Our target was a bacterial GNAT family N-acetyltransferase: MNRRPASCAQPAAPGSGPVAPGLRRPSTSTAETVLRPATEADVGAVTHCVTAAYEHYRARLGRMPAPMLQDYKEVIRRHEVFVALADQSLCGVVVLKRTEEGFLLDNVAVSPAAQGSGIGRRLLQLAEQRARAAGYDAIYLYTHEKMLENRALYARIGYEEFARRTERGLARVYLRKRLGPARLSPAC

We started from a minibinder of 67 residues: NREEEKRRMYESFLRALREYLGPGRELTPEQLAKARKEFEDAFESYELDRGMRRNLARLMAQEFKRE

Here is the predicted structure of the unmutated complex.
Amino acid sequence: MNRRPASCAQPAAPGSGPVAPGLRRPSTSTAETVLRPATEADVGAVTHCVTAAYEHYRARLGRMPAPMLQDYKEVIRRHEVFVALADQSLCGVVVLKRTEEGFLLDNVAVSPAAQGSGIGRRLLQLAEQRARAAGYDAIYLYTHEKMLENRALYARIGYEEFARRTERGLARVYLRKRLGPARLSPAC
Amino acid sequence: NREEEKRRMYESFLRALREYLGPGRELTPEQLAKARKEFEDAFESYELDRGMRRNLARLMAQEFKRE
């Protein structure tokens, strides 16, 4: 009975086409999609993108999701935030945090109009690259246990459950993806 | 005292909500009830800091202005 809703917290649909990870070029001749660090000039557009992306979650969750409430000026100042632009229009956001538990994928949002374009996958790949660059061998996230589509998506891209916790009445499932050695440090 | 903390935070949230609505616009009883419900749900679910409370107020004001 589970459907494939266009989830605001989900990466773009899998229909981006098969490009082997090692064959992807830095420049794309047909796509005008740019990933770059967010700046304070992006606060309005980031806030709008996240709000639009999470609106359908609000109805399903029965309350305003935490990402809609974040102060993105402060988030951009304190944490790593990247934006995706298609034809100069901001259409995706990823927020990465370093916590005492590890490297957290705190939020990923793709505007509804850009879903199905591969942007979410690119943002998730960037998140993994950032975790490796920061010296982490895993990236983790948590989601509500009832978000079955989220959990299935993350499982398909290599996340595995490692904890369940009830926090302030929210039943959370913690998922992590092991990235292997960050600097290709084989046991030689 | 958690009930007292909730009451103080709610008053802070309402002040922000009225600020975002602007002078001359009053909350209807329906709007006030909706705002209270949204605040209480967020308070029970999250560690609400001042920024989050202000953002909740801003989003609620935007909804009420569209009505």
């Amino acid at each position: 009975m589970n459907r494939r809703p266009a989830s605001c917290a989900q990466p773009a649909a899998p229909g981006s086409g098969p490009v082997a990870p090692g064959l992807r070029r830095p420049s794309t001749s047909t796509a005008e999609t740019v990933l770059r660090p967010a700046t304070e000039a992006d606060v309005g557009a980031v806030t709008h993108c996240v709000t639009a992306a999470y609106e359908h979650y609000r109805a399903r969750l029965g309350r305003m999701p935490a990402p809609m409430l974040q102060d993105y000026k402060e988030v951009i100042r304190r944490h790593e935030v990247f934006v995706a632009l298609a034809d100069q229009s901001l259409c995706g956001v990823v927020v990465l945090k370093r916590t005492e538990e590890g490297f957290l994928l705190d939020n990923v949002a793709v505007s509804p109009a850009a879903q199905g374009s591969g942007i979410g996958r690119r943002l998730l790949q960037l998140a993994e690259q950032r975790a490796r660059a920061a010296g982490y061998d895993a990236i983790y996230l948590y989601t509500h246990e009832k978000m079955l589509e989220n959990r299935a998506l993350y499982a398909r891209i290599g996340y595995e459950e490692f904890a369940r916790r009830t926090e302030r009445g929210l039943a959370r499932v913690y998922l992590r993806k092991r990235l292997g050695p960050a600097r290709l440090s084989p046991a030689c | 005292n958690r009930e007292e903390e909730k009451r103080r935070m709610y008053e802070s949230f309402l002040r922000a909500l009225r600020e975002y609505l602007g002078p001359g616009r009053e909350l209807t009883p329906e709007q006030l009830a909706k705002a209270r419900k949204e605040f209480e749900d967020a308070f029970e679910s999250y560690e609400l800091d001042r920024g989050m409370r202000r953002n909740l107020a801003r989003l609620m004001a935007q909804e009420f202005k569209r009505e």

Let's get our bearings. The site centred on a stretch of helix and loop from target R58 to D71, where hydrophobic M64, M68 and L69 lay near positively charged R58 and R63. Target R168 joined from another loop. The binder met this surface mainly with its second and third helices and the loop between them, which carried Y46.

Every structure and binding effect you'll meet was computed, and none was measured. Each trial began from the best design so far, which I'll call the template.

## Trial 1: L59Q

We began in the binder's third helix with L59Q, and computed binding went down sharply. The leucine had rested against target M64 and M68; with glutamine, the binder could not be placed reliably at all. A polar amide was probably a poor partner for those greasy methionines.

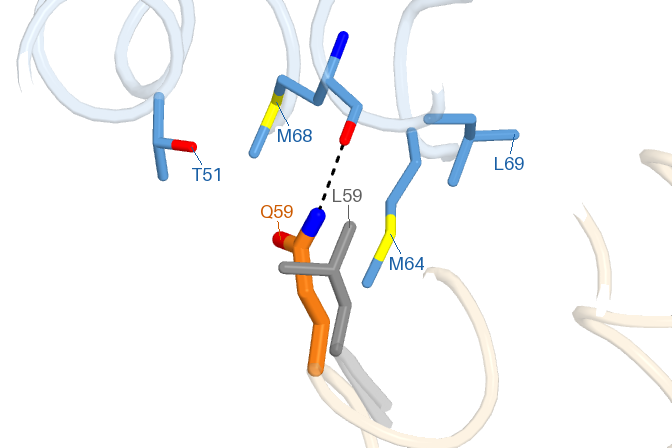
L59Q, with the old side chain in gray, the new in orange, and target T51, M64, M68 and L69 in blue. These views use one predicted model apiece and draw its polar contacts as dashes; the text goes by what most predictions agree on, which may be fewer bonds.

## Trial 2: E38D

With E38D, in the second helix, computed binding went down. Glutamate had formed a salt bridge with target R58, whereas aspartate found no lasting partner. The charge was the same, so the likely problem was reach: aspartate is one carbon shorter.

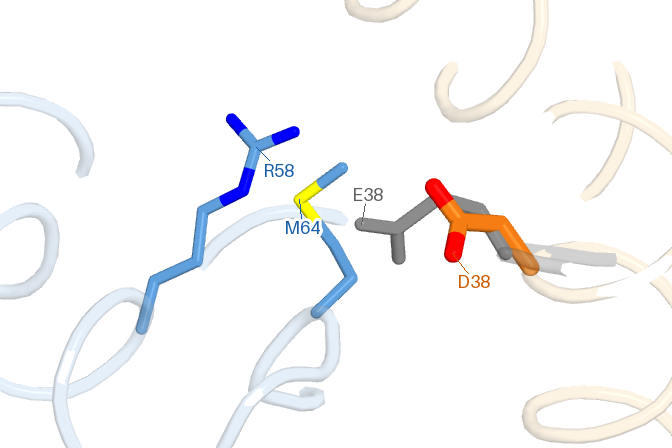
E38D beside target R58 and M64.

## Trial 3: D49T

Next came D49T, in the binder's connecting loop. Computed binding went up, making this the template. Neither residue held a consistent contact with the target, so the contacts left the gain unexplained.

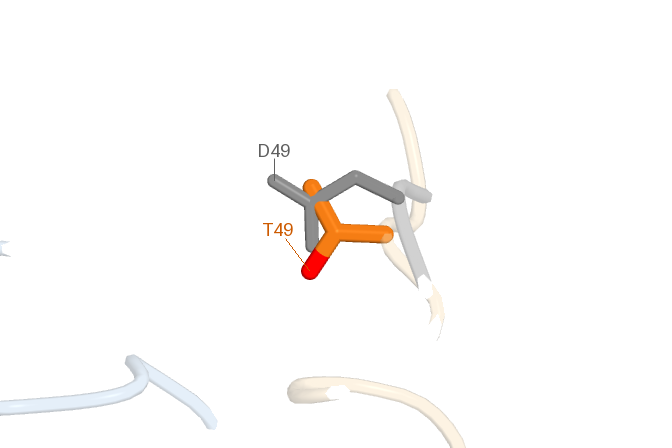
D49T, with no target residue near enough to draw.

## Trial 4: K6R

Over in the first helix, K6R left computed binding about level. One positive side chain replaced another, and neither engaged the target. The template kept lysine.

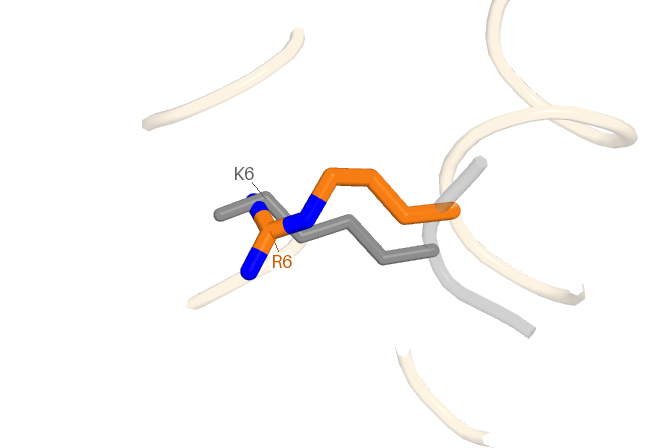
K6R, with no target residue within drawing range.

## Trial 5: L59I

Back in the third helix, L59I made little difference to computed binding. Isoleucine still lay against target M64, though it gave up M68. That suggested hydrophobic character mattered more here than exact shape. Leucine stayed.

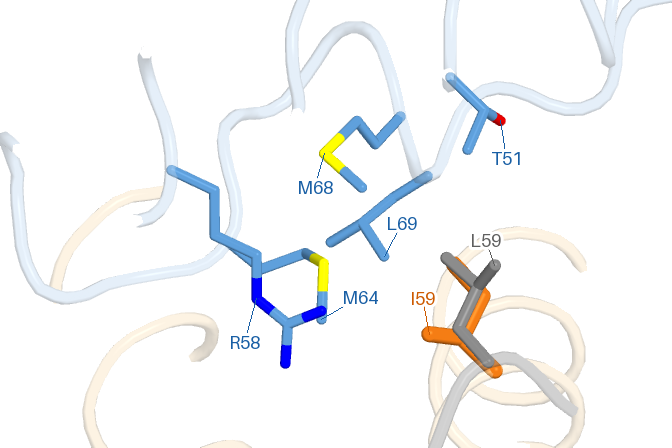
L59I among target T51, R58, M64, M68 and L69.

## Trial 6: D41A and S45A

Two substitutions arrived together in the second helix, D41A and S45A, and computed binding went up. Binder D41 had only grazed target G62 and R63, while S45 had hydrogen-bonded to that arginine. Now both alanines nestled against it, and binder Y46 gained a hydrogen bond to it.

Remember that arginine has a hydrocarbon stem, which small nonpolar groups may have suited. We couldn't credit either substitution alone, and both entered the template.

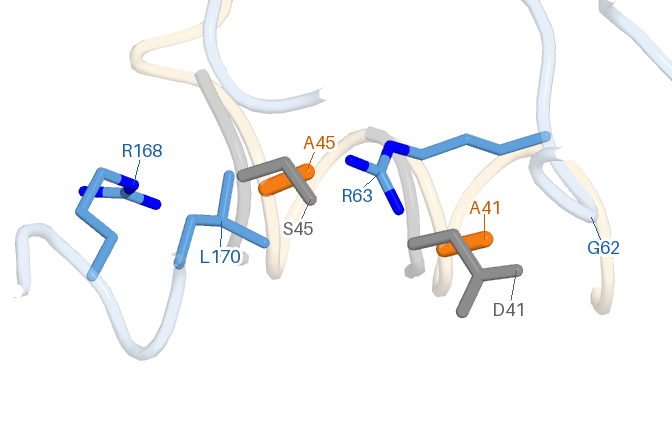
D41A and S45A with target G62, R63, R168 and L170.

## Trial 7: M52A and N55R

Pairing M52A with N55R in the third helix sent computed binding down. Methionine had leaned on target L69, which alanine scarcely reached. Asparagine had hydrogen-bonded to the backbone of target L69 and Q70; arginine still touched L69 but bonded only to Q70. Binder Y46 also lost its bond to target R63. A looser fit around L69 was a plausible cause, though either substitution could have been responsible. Both were dropped.

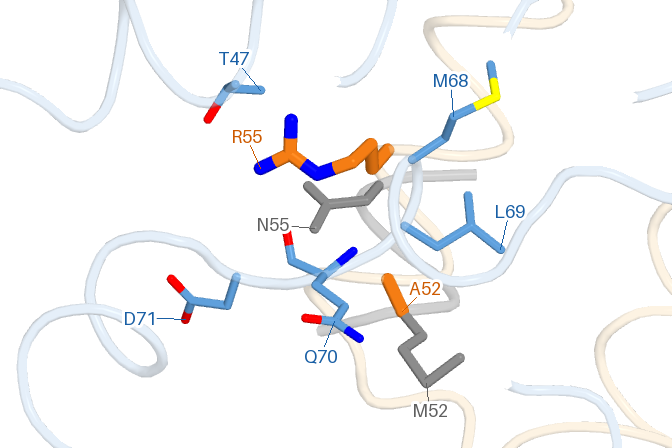
M52A and N55R near target T47, M68, L69, Q70 and D71.

## Trial 8: G51A

When G51A went into the third helix, computed binding went up, and the template took it on. Glycine had brushed target L69; alanine brushed both L69 and D71. Such faint contacts explained little. Alanine favors helices more than glycine does, so it may have steadied the binder itself.

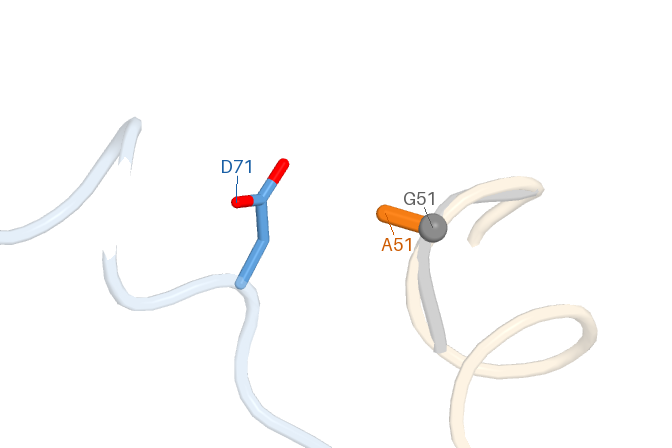
G51A near target D71, with the old binder laid onto the new pose.

## Trial 9: A42Q

The substitution A42Q, in the second helix, drove computed binding far down. Alanine had made no regular contact, while glutamine touched target R63 and L69 and hydrogen-bonded to the M64 backbone. But consider binder Y46: it lost its own bond to that backbone and its contact with L69. The larger side chain apparently crowded the tyrosine out.

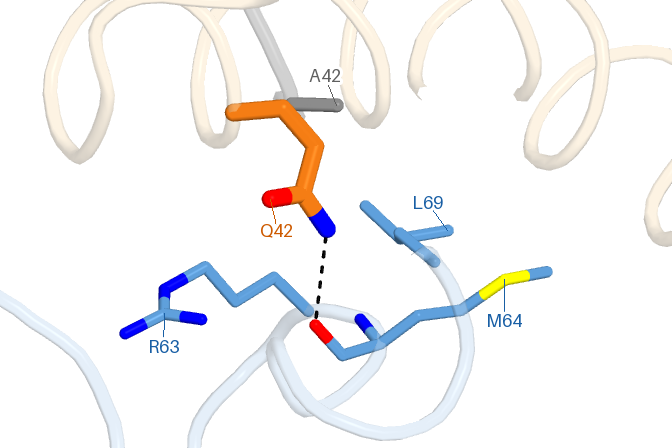
A42Q with target R63, M64 and L69.

## Trial 10: E47D

In the connecting loop, E47D left computed binding essentially unchanged. Glutamate had skimmed target R168, and aspartate settled against it in a salt bridge. An attractive new contact thus brought no clear predicted benefit, and glutamate remained.

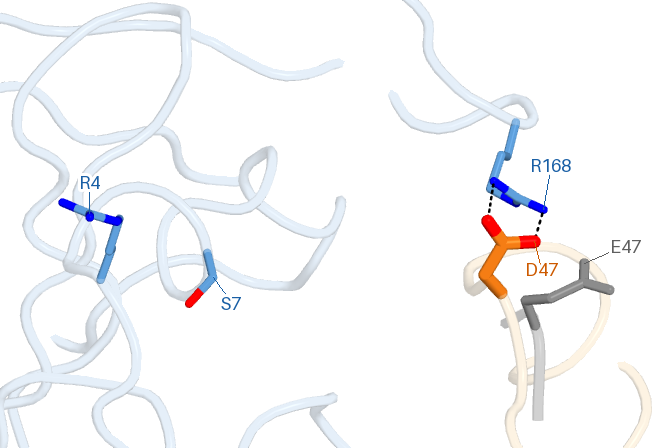
E47D alongside target R4, S7 and R168.

## Trial 11: A41S

After A41S in the second helix, computed binding held steady. Serine hydrogen-bonded to target R63, where alanine had simply rested, and binder Y46 lost its bond to that arginine. Perhaps one bond compensated for the other, or perhaps neither mattered much. The template retained alanine.

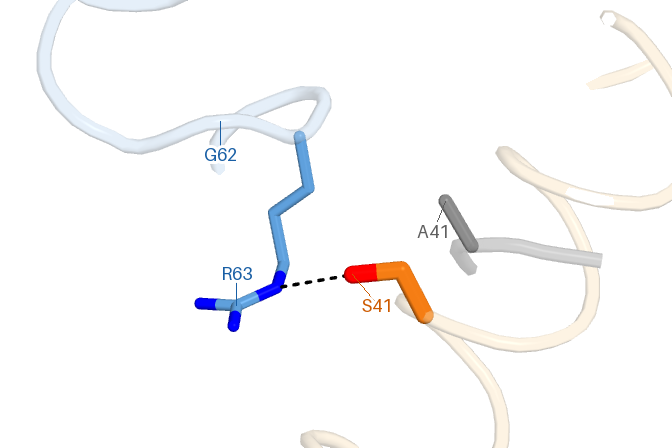
A41S next to target G62 and R63.

## Trial 12: E44R and L59E

This trial combined E44R in the second helix with L59E in the third, and computed binding went down steeply. Binder position 44 only glanced off target R168, before and after. At 59, glutamate kept target M64 but lost M68. Isoleucine had done that harmlessly, so I'd suspect the charge placed among methionines, although the pairing prevented firm blame. Neither substitution was kept.

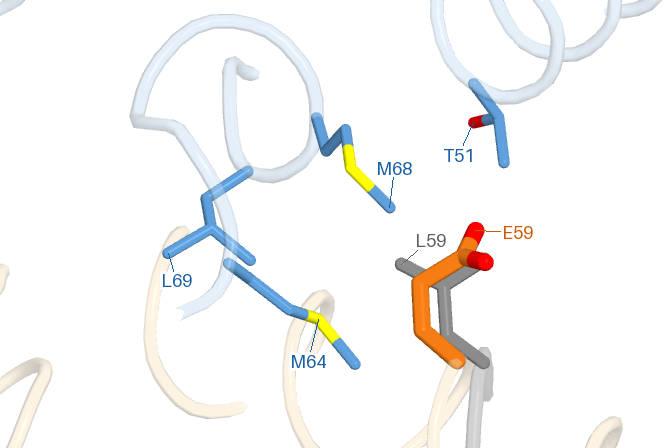
L59E amid target T51, M64, M68 and L69.

## Trial 13: L48M

With the loop substitution L48M, computed binding hardly moved. Both side chains were hydrophobic, and neither maintained contact with the target. The template stood.

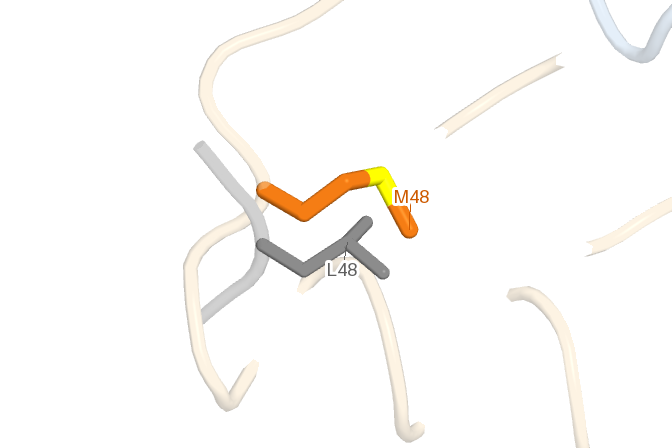
L48M, without any target residue close enough to show.

## Trial 14: A42R

Returning to the second helix, A42R took computed binding a long way down. Alanine had had no steady partner, and arginine yielded no trustworthy arrangement to inspect. Bulk was again a plausible culprit, possibly compounded by repulsion from target R63. Alanine stayed.

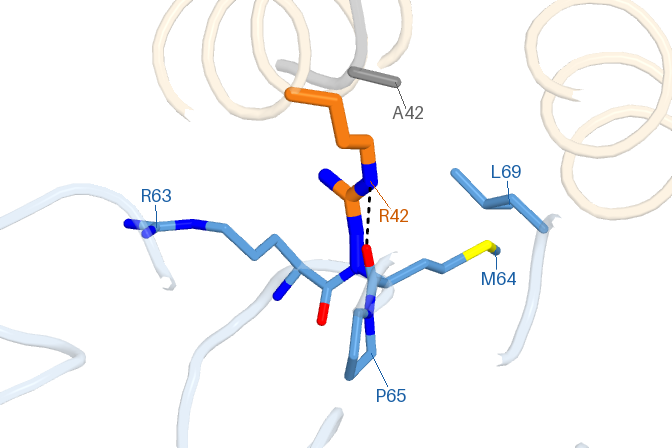
A42R with target R63, M64, P65 and L69.

## Trial 15: A42L

What about A42L at the same spot? Computed binding went down heavily, and the substitution was discarded. Unlike alanine, leucine pressed against target R63, M64 and L69, but binder Y46 lost its hold on L69. Polar, charged and hydrophobic replacements had now all fared badly, pointing to size as the shared problem.

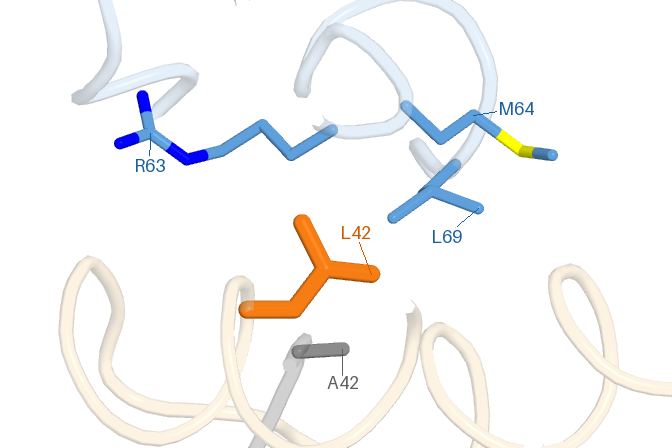
A42L beside target R63, M64 and L69.

## Trial 16: E47R

Reversing a loop charge with E47R left computed binding much where it was. Glutamate had lightly touched target R168; arginine lay against it, bringing like charges together. Taken with the aspartate result, this suggested that charge mattered little here. The template was unchanged.

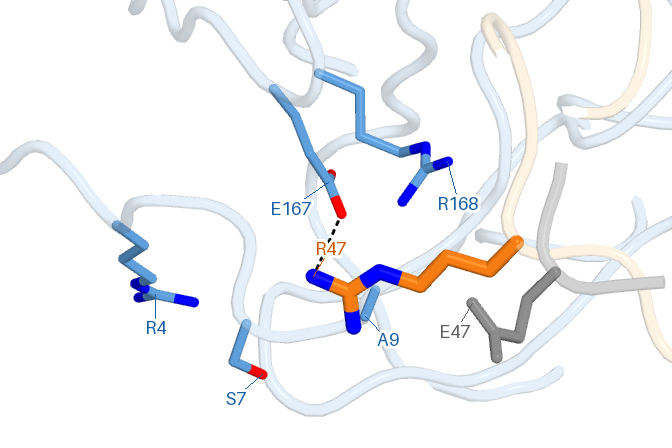
E47R among target R4, S7, A9, E167 and R168.

## What the predictions favored

The best design came from trial 8 and carried D41A, S45A, D49T and G51A, with computed binding far above the start. Here is its sequence: NREEEKRRMYESFLRALREYLGPGRELTPEQLAKARKEFEAAFEAYELTRAMRRNLARLMAQEFKRE

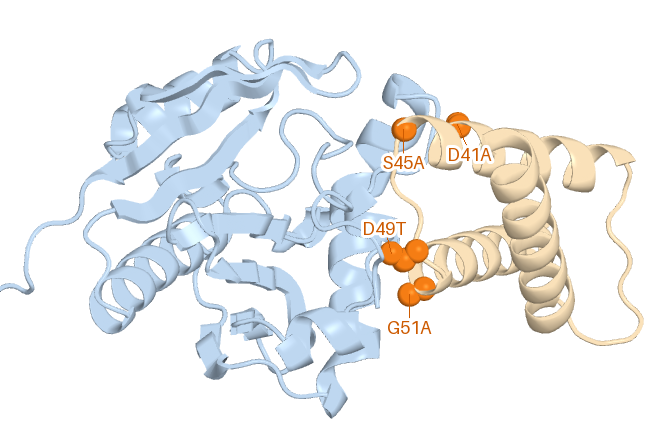
The final complex, with the target pale blue, the binder pale orange and side chains that differ from the start as orange spheres.

So what should you take home? The predictions favored a hydrophobic face, binder M52, L56 and L59, over target M64, M68 and L69, with isoleucine also tolerated at 59. Around it, binder Y46 hydrogen-bonded to target R63 and the backbone of M64 and A66, while binder N55 did so to the backbone of target L69 and Q70. Binder E38 and E63 formed salt bridges with target R58, and glutamate's length seemed important at 38. The case for Y46, L56 and E63 rested on modelled contacts, since they were never substituted.

Elsewhere on the binder, the predictions preferred alanines at 41 and 45 as a pair, alanine at 51 and threonine at 49, and were largely indifferent to charge at 47. They argued against polar or charged residues at 59 and against combining M52A with N55R. And they strongly favored keeping position 42 small, apparently to leave Y46 room to reach the target.